The target was an MBL fold metallo-hydrolase from Micromonospora.

Target sequence: MRFHHLAGRVWLCPGDPDPEAVQAGVAVVADERGSVMIDAGQSPAHARDIQAALSAAGLPRPRWLVYTHHHWDHVWGACAWPGVEIVGHETAVPLLRAEATRPWSHRYLDEQVRANPRLGPSFRARTRAVHSWEDFAILPPTRAEPMTLEQARSAVEAA

Starting nanobody binder, numbered sequentially along the chain: QVQLVESGGGVVQAGGSLRLSCAASGSNFKLQIMAWYRQAPGNVRRLVAAIDTETGDTNYEDSVRGRFTISRDNAENTVSLQMNSLKPEDTAIYYCNVLYYDSDEKLYRQSWGQGTQVTVSS

Modelled complex:
């Protein structure tokens, strides 16, 4: 996977085009002062691949992650990003805290799909994406904003 | 950084009970999630139970639901695991884990205890 220069200070790392992979792209906004990562990747493994792609592109390591959404495929990679503050909408905090107490594992994913087959597409993608649960954690925003993503990004850039 | 001290492990016969305890210590931190994991020989470490230290919400692996109870004492930064109706398959090293917010660094961190052995004989 690679970062492609999109425009100005913005670089894009496309996700997997297979819709069953449920792997959204991520973006970075970078300059000589540092970088801001937009979304965290779907898993620790995906986040590590993104970090390798950042290094290969000569892009600086981020100090901030901004969550655009609270869904797993945007946030589950956060625990693999060293030294970052996490910004997101205030409503993401209670949602991610509730998810953080669940006993995530491949066995748990299978049990949940058996109890509710409608979870199948999402939970199969999670099973494919997460190779190990030993270092896995769901991280709520460290700075929770009541405002839109655009407003939150502006506040982080002003700091 | 947060340090964890587990206690309460031991040897017990099937059908018996044990209570594990884990105390968190450190400076300038705010606990978020405390959890118990276990690792049987030849297996990966797996989550057993977790508690949100602010809301009190709990979750359990299905194999222990109804037998194990996780509880908290926020004044002492302590979490406990009451294990009832123990079975030989519960034999494992039990590890305390905490996800906490480091107020100085403004980052989430995890800490692990050193583990405590639980052995359930038939």
């Amino acid at each position: 996977m690679r970062f492609h220069h999109l425009a100005g200070r913005v670089w894009l790392c496309p996700g997997d085009p297979d819709p069953e992979a449920v792997q959204a792209g991520v973006a970075v906004v970078a300059d000589e002062r540092g970088s801001v990562m937009i979304d965290a990747g779907q898993s620790p493994a995906h986040a590590r691949d993104i970090q390798a792609a950042l290094s290969a592109a000569g892009l600086p390591r981020p100090r901030w992650l901004v969550y655009t959404h609270h869904h797993w495929d945007h946030v589950w990679g956060a625990c693999a990003w060293p030294g970052v503050e996490i910004v997101g909408h205030e409503t993401a905090v209670p949602l991610l805290r509730a998810e953080a107490t669940r006993p995530w594992s491949h066995r748990y994913l299978d049990e949940q799909v058996r109890a509710n087959p409608r979870l199948g597409p999402s939970f199969r993608a999670r099973t494919r994406a997460v190779h190990s649960w030993e270092d896995f954690a769901i991280l709520p925003p460290t700075r929770a904003e009541p405002m839109t993503l655009e407003q939150a990004r502006s506040a982080v850039e002003a700091a | 950084q947060v340090q964890l001290v587990e206690s309460g492990g031991g040897v017990v016969q099937a059908g018996g009970s044990l209570r594990l305890s884990c105390a968190a210590s450190g400076s300038n931190f705010k606990l978020q999630i405390m959890a118990w994991y276990r690792q049987a020989p030849g297996n990966v470490r797996r989550l057993v139970a977790a508690i949100d230290t602010e809301t009190g919400d709990t979750n359990y692996e299905d194999s222990v639901r109804g037998r194990f109870t996780i509880s908290r004492d926020n004044a002492e930064n302590t979490v406990s695991l009451q294990m009832n109706s123990l079975k030989p398959e519960d034999t494992a090293i039990y590890y305390c884990n905490v996800l906490y917010y480091d107020s100085d660094e403004k980052l989430y961190r995890q800490s692990w205890g050193q583990g405590t052995q639980v052995t359930v004989s038939s």

All structures and binding effects described here were predicted by computation, and none was measured.

The D57I variant, altered in CDR2, was predicted to bind the target more strongly than the starting design. Both aspartate and isoleucine only grazed target T101, so the contacts did not explain the gain. This variant became the reference, the best design so far, on which subsequent mutations were made.

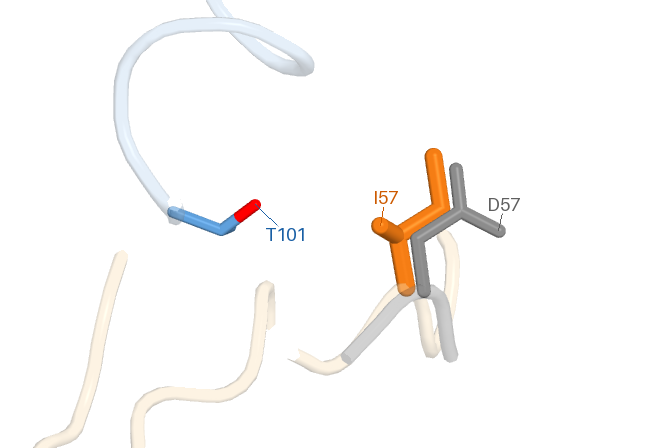
D57I beside target T101, with the old side chain in gray, the new one in orange and target residues in blue. In every panel, a dashed line is a polar contact in that particular model; the text counts only contacts that most of the models share.

Following L99M in CDR3, predicted affinity decreased relative to the reference. Leucine had rested against both A137 and L139 in a target loop, whereas methionine kept only L139. The branched side chain probably fitted this nonpolar patch better, and it was retained.

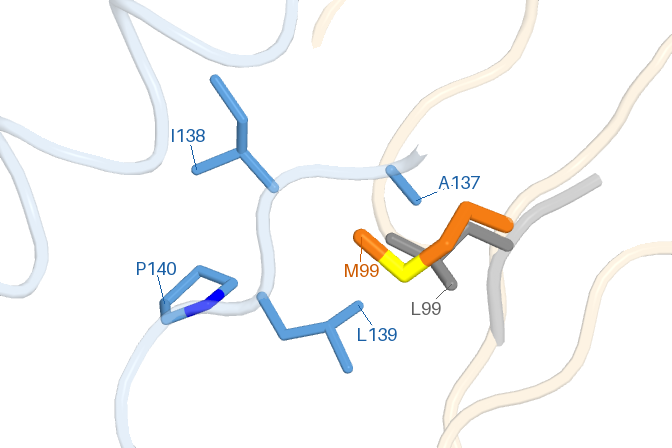
L99M with target A137, I138, L139 and P140.

For Q32Y in CDR1, the predicted change in binding was an increase. Tyrosine preserved the glutamine's packing against target R97 and P140 and added a hydrogen bond to the backbone of target I138. Either that bond or the broad aromatic face could have supplied the gain. The mutation joined D57I in the reference.

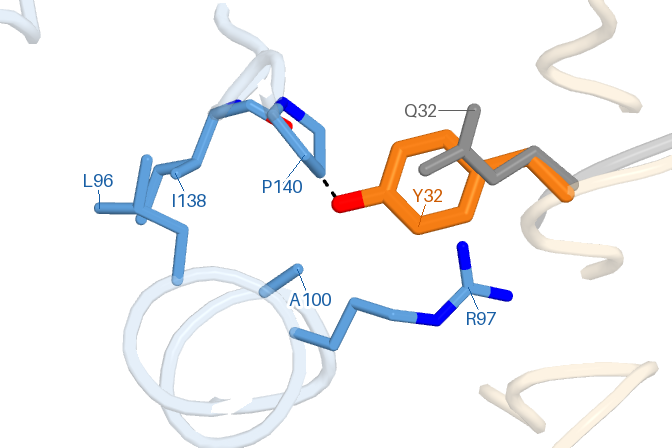
Q32Y with target R97, I138 and P140.

L99R gave a much worse binder in the prediction and was discarded. Arginine kept the contact with target A137 and hydrogen-bonded to the backbone of F136, but left L139. Binder Y32 traded its packing on target R97 for a backbone hydrogen bond, while binder K106 and Q110 lost their contacts with target E85 and D135. New polar bonds apparently could not make up for the disturbed fit.

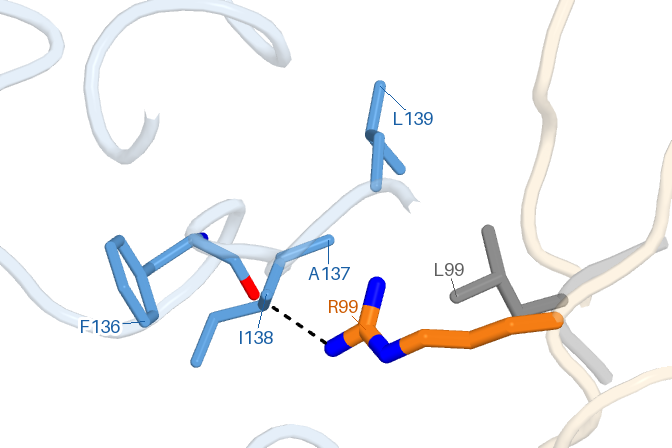
L99R with target F136, A137 and L139.

The Q110K mutation in CDR3 compromised predicted affinity. Glutamine had hydrogen-bonded to the backbone of target D135, and lysine bonded to that of F136 instead. The two bonds were evidently not equivalent, perhaps because a charged amine is costlier to draw out of water than a neutral amide. Q110 stayed.

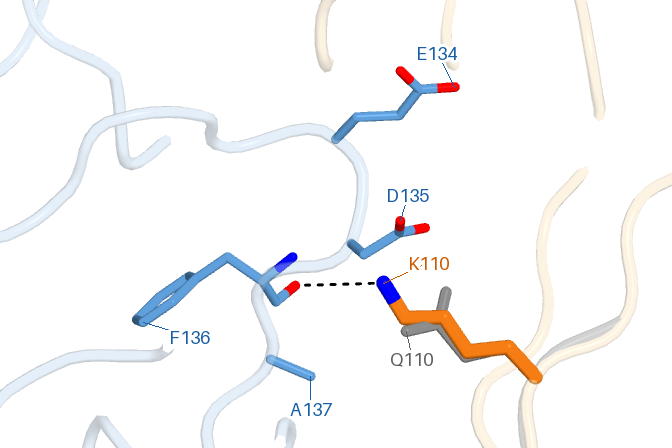
Q110K with target D135 and F136.

The T58S/L107V variant was expected to bind more strongly than the reference. In CDR2, serine remained as marginal to target T101 as threonine had been; in CDR3, valine lay against target G83 and V84 just as leucine had. The contacts offered no explanation, and neither mutation could be credited alone. Both were carried forward.

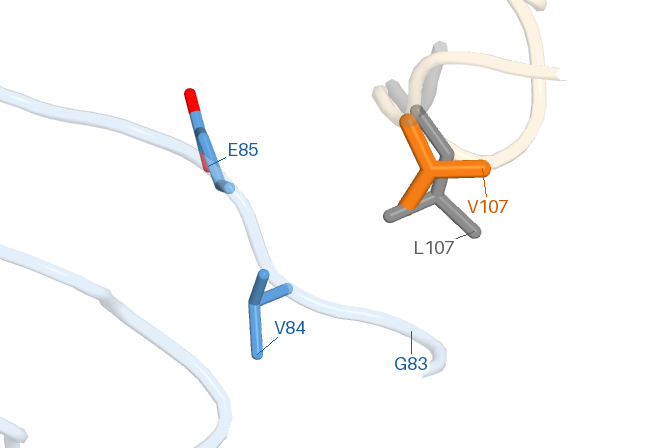
L107V with target G83, V84 and E85.

After A50G/D52L in CDR2, computed affinity fell sharply. Glycine gave up most of alanine's contact with target T101, and leucine replaced a salt bridge to target R97 with packing against R97 and T101. Binder L31 and I33 picked up contacts with R97, but Y32 lost its hold on target R97, I138 and P140. The variant could not separate the effects of the two mutations, and neither was kept.

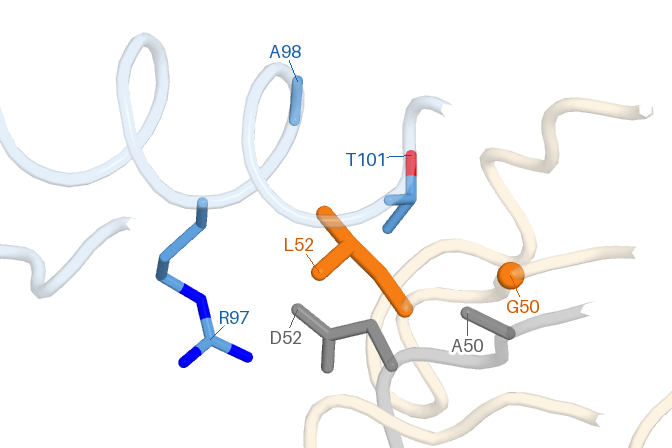
A50G/D52L with target R97, A98 and T101.

For S103L/K106R in CDR3, essentially no change in binding was predicted. Binder position 103 made no lasting target contact as either serine or leucine. Arginine kept the lysine's packing against E85, in a target strand, and added a salt bridge to it. Such a bridge may gain little where water competes for the charges. The reference was unchanged.

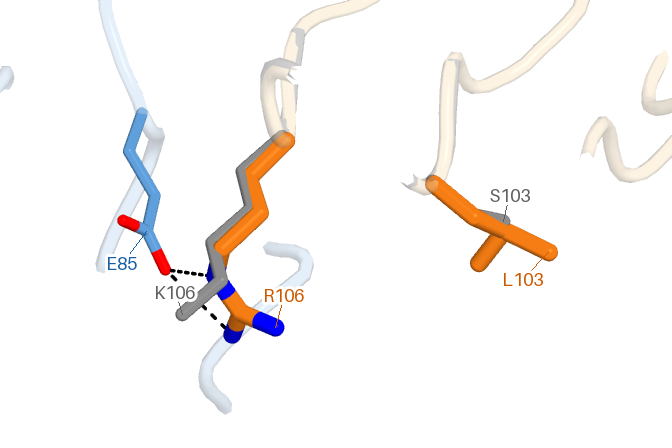
S103L/K106R with target E85.

L99F yielded a binder predicted to be worse. The ring lay against target F136 and A137 but no longer met L139. Binder Y32, Y37 and N59 gained packing contacts, while A50 lost its packing on target T101 and N59 its hydrogen bond to it. Like methionine and arginine, phenylalanine failed to span A137 and L139, suggesting that shape mattered as well as hydrophobicity. Leucine remained.

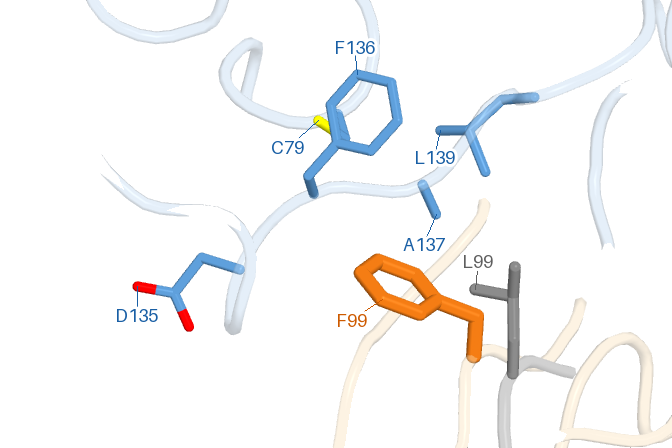
L99F with target F136, A137 and L139.

The D52E mutation severely compromised modelled affinity and was dropped. Although the charge was conserved, glutamate formed no salt bridge and hardly reached target R97 or T101. Binder A50 also lost its packing on T101, and binder K30 came near the like-charged R97. One extra methylene seemed enough to put the carboxylate out of register.

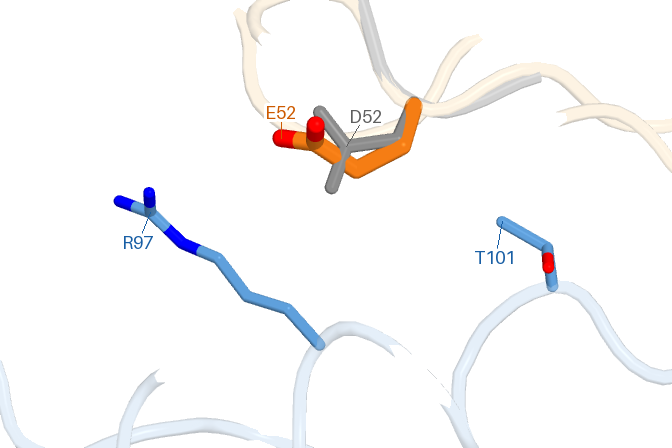
D52E with target R97 and T101.

The Y32F variant was predicted to bind about as strongly as the reference. Phenylalanine kept the packing against target R97 and P140 but, lacking a hydroxyl, lost the hydrogen bond to I138. This suggested that the earlier gain from Q32Y owed more to the ring than to that bond. Tyrosine stayed in the reference.

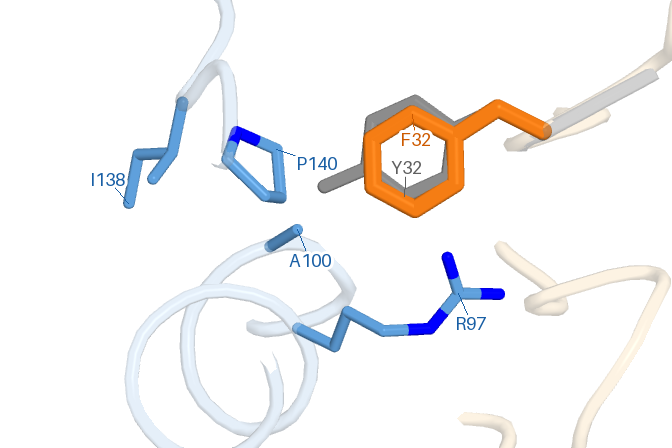
Y32F with target R97, I138 and P140.

Following N59L in CDR2, predicted affinity dropped steeply. Leucine still lay against target T101 and R102 but could not reproduce asparagine's hydrogen bond to T101, and the binder shifted on the target. Binder Y32 stopped packing on target R97 and P140, and framework R45 lost its salt bridge to target E134. New contacts, including a salt bridge from binder R46 to target E111, did not compensate, and the mutation was rejected.

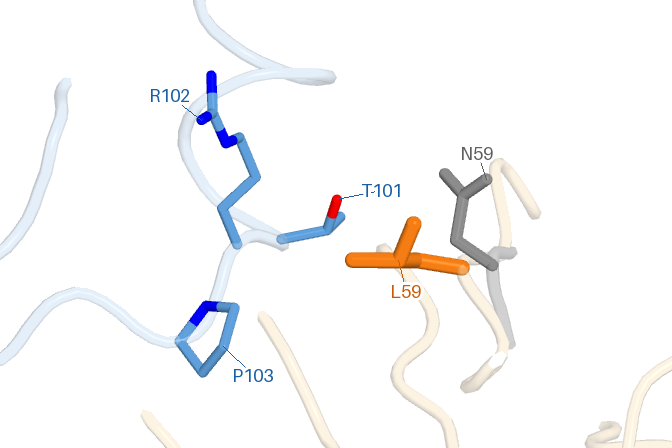
N59L with target T101, R102 and P103, the old binder being laid onto the new pose.

For A50D, the predicted change in binding was a large decrease. Alanine had sat against target T101, but with aspartate the complex could not be modelled with confidence, so no new contacts could be assigned. A larger, charged group plausibly had neither room nor a partner there. Alanine was kept.

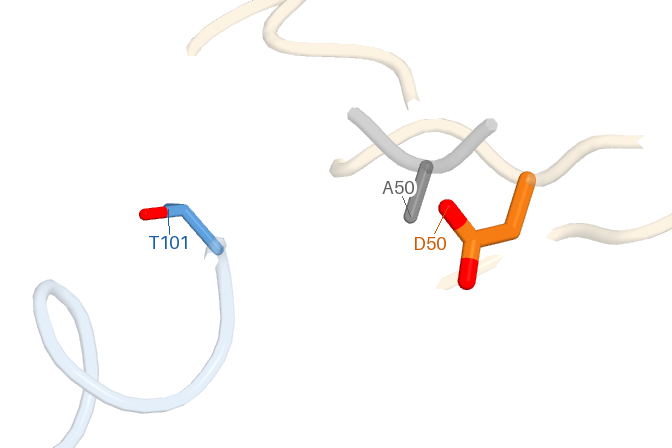
A50D with target T101.

N59F produced a far worse binder by computation and was not adopted. The ring covered target T101, R102 and P103, and binder I57 now packed on T101, but the hydrogen bond to T101 was gone. Binder L47 and A50 also lost their packing on target P103 and T101, respectively. Wider nonpolar contact again appeared to be no substitute for that bond.

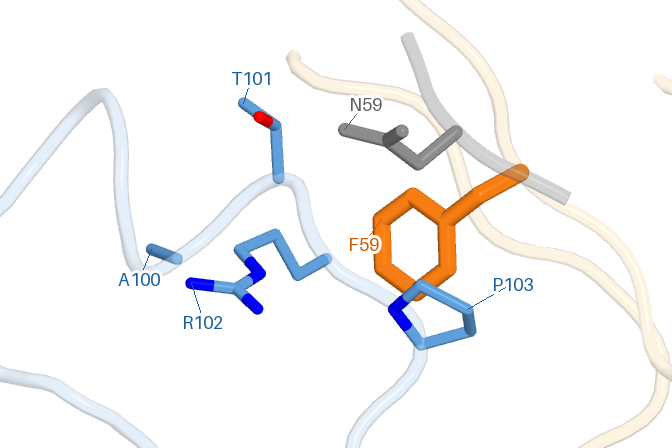
N59F with target T101, R102 and P103.

The N59Q mutation greatly compromised predicted affinity. Glutamine retained the amide and the packing against target T101 and R102, yet made no hydrogen bond to T101. All three replacements had lost this bond, implying that the site needed an amide at asparagine's exact reach. N59 was retained.

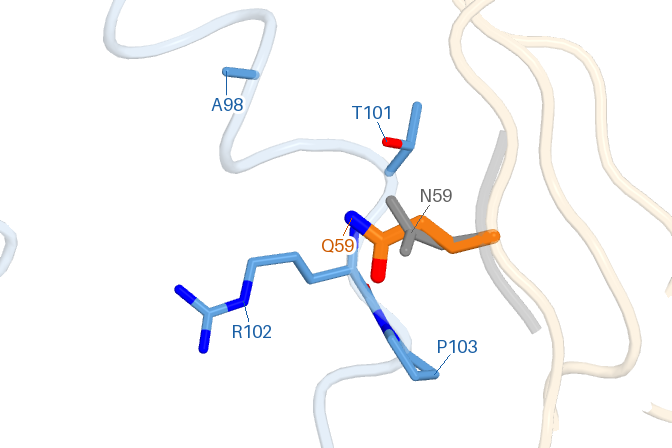
N59Q with target T101, R102 and P103.

The D52L variant, this time with A50 intact, was predicted to bind far less strongly than the reference. Leucine packed against target R97 and T101 in place of the salt bridge, and the hydrogen bonds from binder N59 to target T101 and from binder Q110 to target D135 disappeared. D52L thus sufficed for a large loss without A50G. Together with D52E, it pointed to a well-placed bridge to R97 as the requirement, and aspartate stayed.

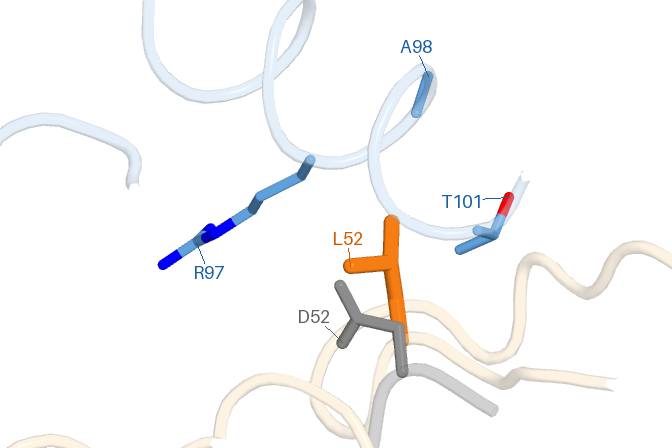
D52L with target R97, A98 and T101.

With Y32D/L99G, computed affinity decreased greatly, and no reliable binding arrangement emerged. The pair removed the ring that had rested on target R97 and P140 and the side chain that had spanned target A137 and L139. Losing both nonpolar surfaces probably undermined this part of the interface, although their shares could not be told apart. Neither mutation was kept.

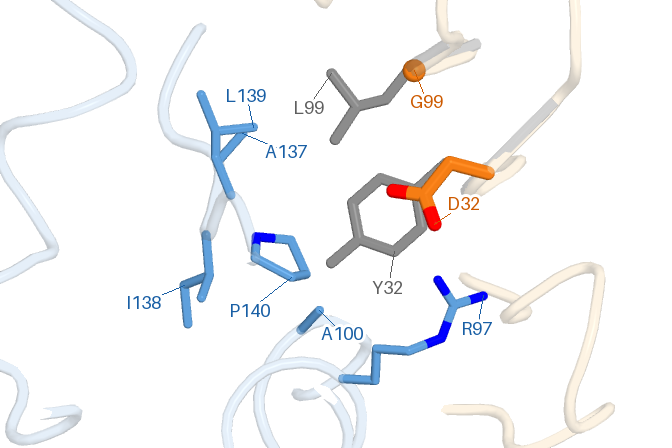
Y32D/L99G with target R97, A137, I138, L139 and P140, the variant being laid onto the earlier design's pose.

For A50G/Y101W, a large decrease in binding was predicted. In CDR3, tryptophan lay against target T142 as tyrosine had, while glycine again nearly lost contact with target T101. The missing methyl group was a plausible cause, but neither mutation was tried alone, and the bulkier ring might have contributed. The reference stood.

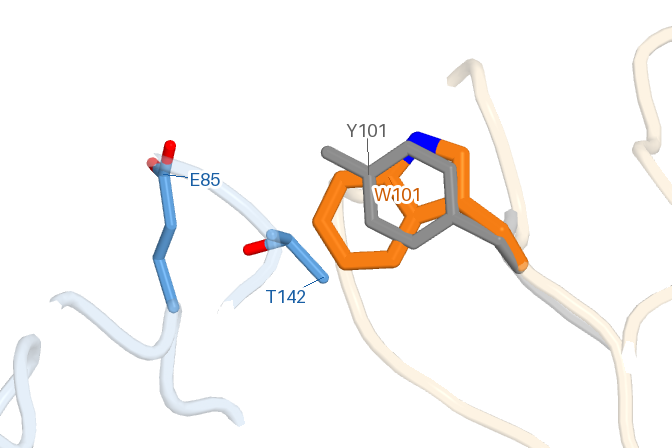
Y101W with target E85 and T142.

The best design overall was Q32Y/D57I/T58S/L107V. Its interface was modelled with confidence, and it was predicted to bind far more strongly than the starting nanobody.

Final binder sequence: QVQLVESGGGVVQAGGSLRLSCAASGSNFKLYIMAWYRQAPGNVRRLVAAIDTETGISNYEDSVRGRFTISRDNAENTVSLQMNSLKPEDTAIYYCNVLYYDSDEKVYRQSWGQGTQVTVSS

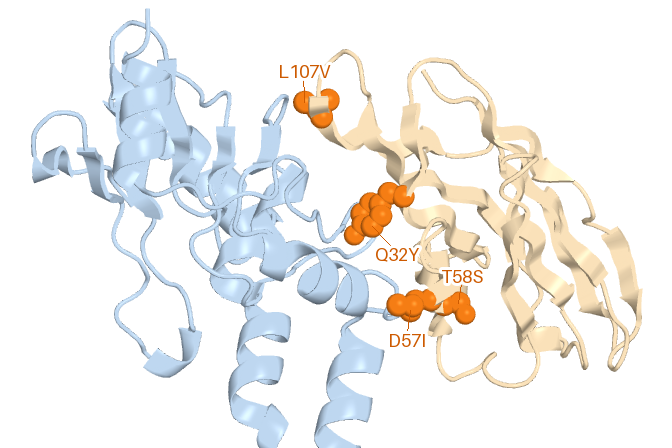
The whole final complex, with the target in pale blue, the binder in pale orange and the side chains that differ from the start as orange spheres.

The predictions favored a binder that held two regions of this target with closely fitted side chains. At target R97 and T101, they favored aspartate at binder position 52 for the salt bridge, asparagine at 59 for the hydrogen bond and, less conclusively, alanine at 50 for close packing. Along the target loop from D135 to T142, they favored an aromatic ring at binder position 32, reaching from R97 to P140 with its hydroxyl optional, leucine at 99 across A137 and L139, and glutamine over lysine at 110. Binder E54, Y108, R45 and E61 also made contacts but were never varied. Isoleucine at 57 and the pairing of serine at 58 with valine at 107 were favored for reasons the contacts did not reveal.

The changes to avoid, by these predictions, were lengthening D52 or N59 even with their chemistry conserved, exchanging either for a hydrophobic residue, placing an acid at 50, and putting longer, bulkier or charged side chains at 99. Extra contacts did not reliably raise predicted affinity, and every improved variant had left D52, N59, A50 and L99 in place.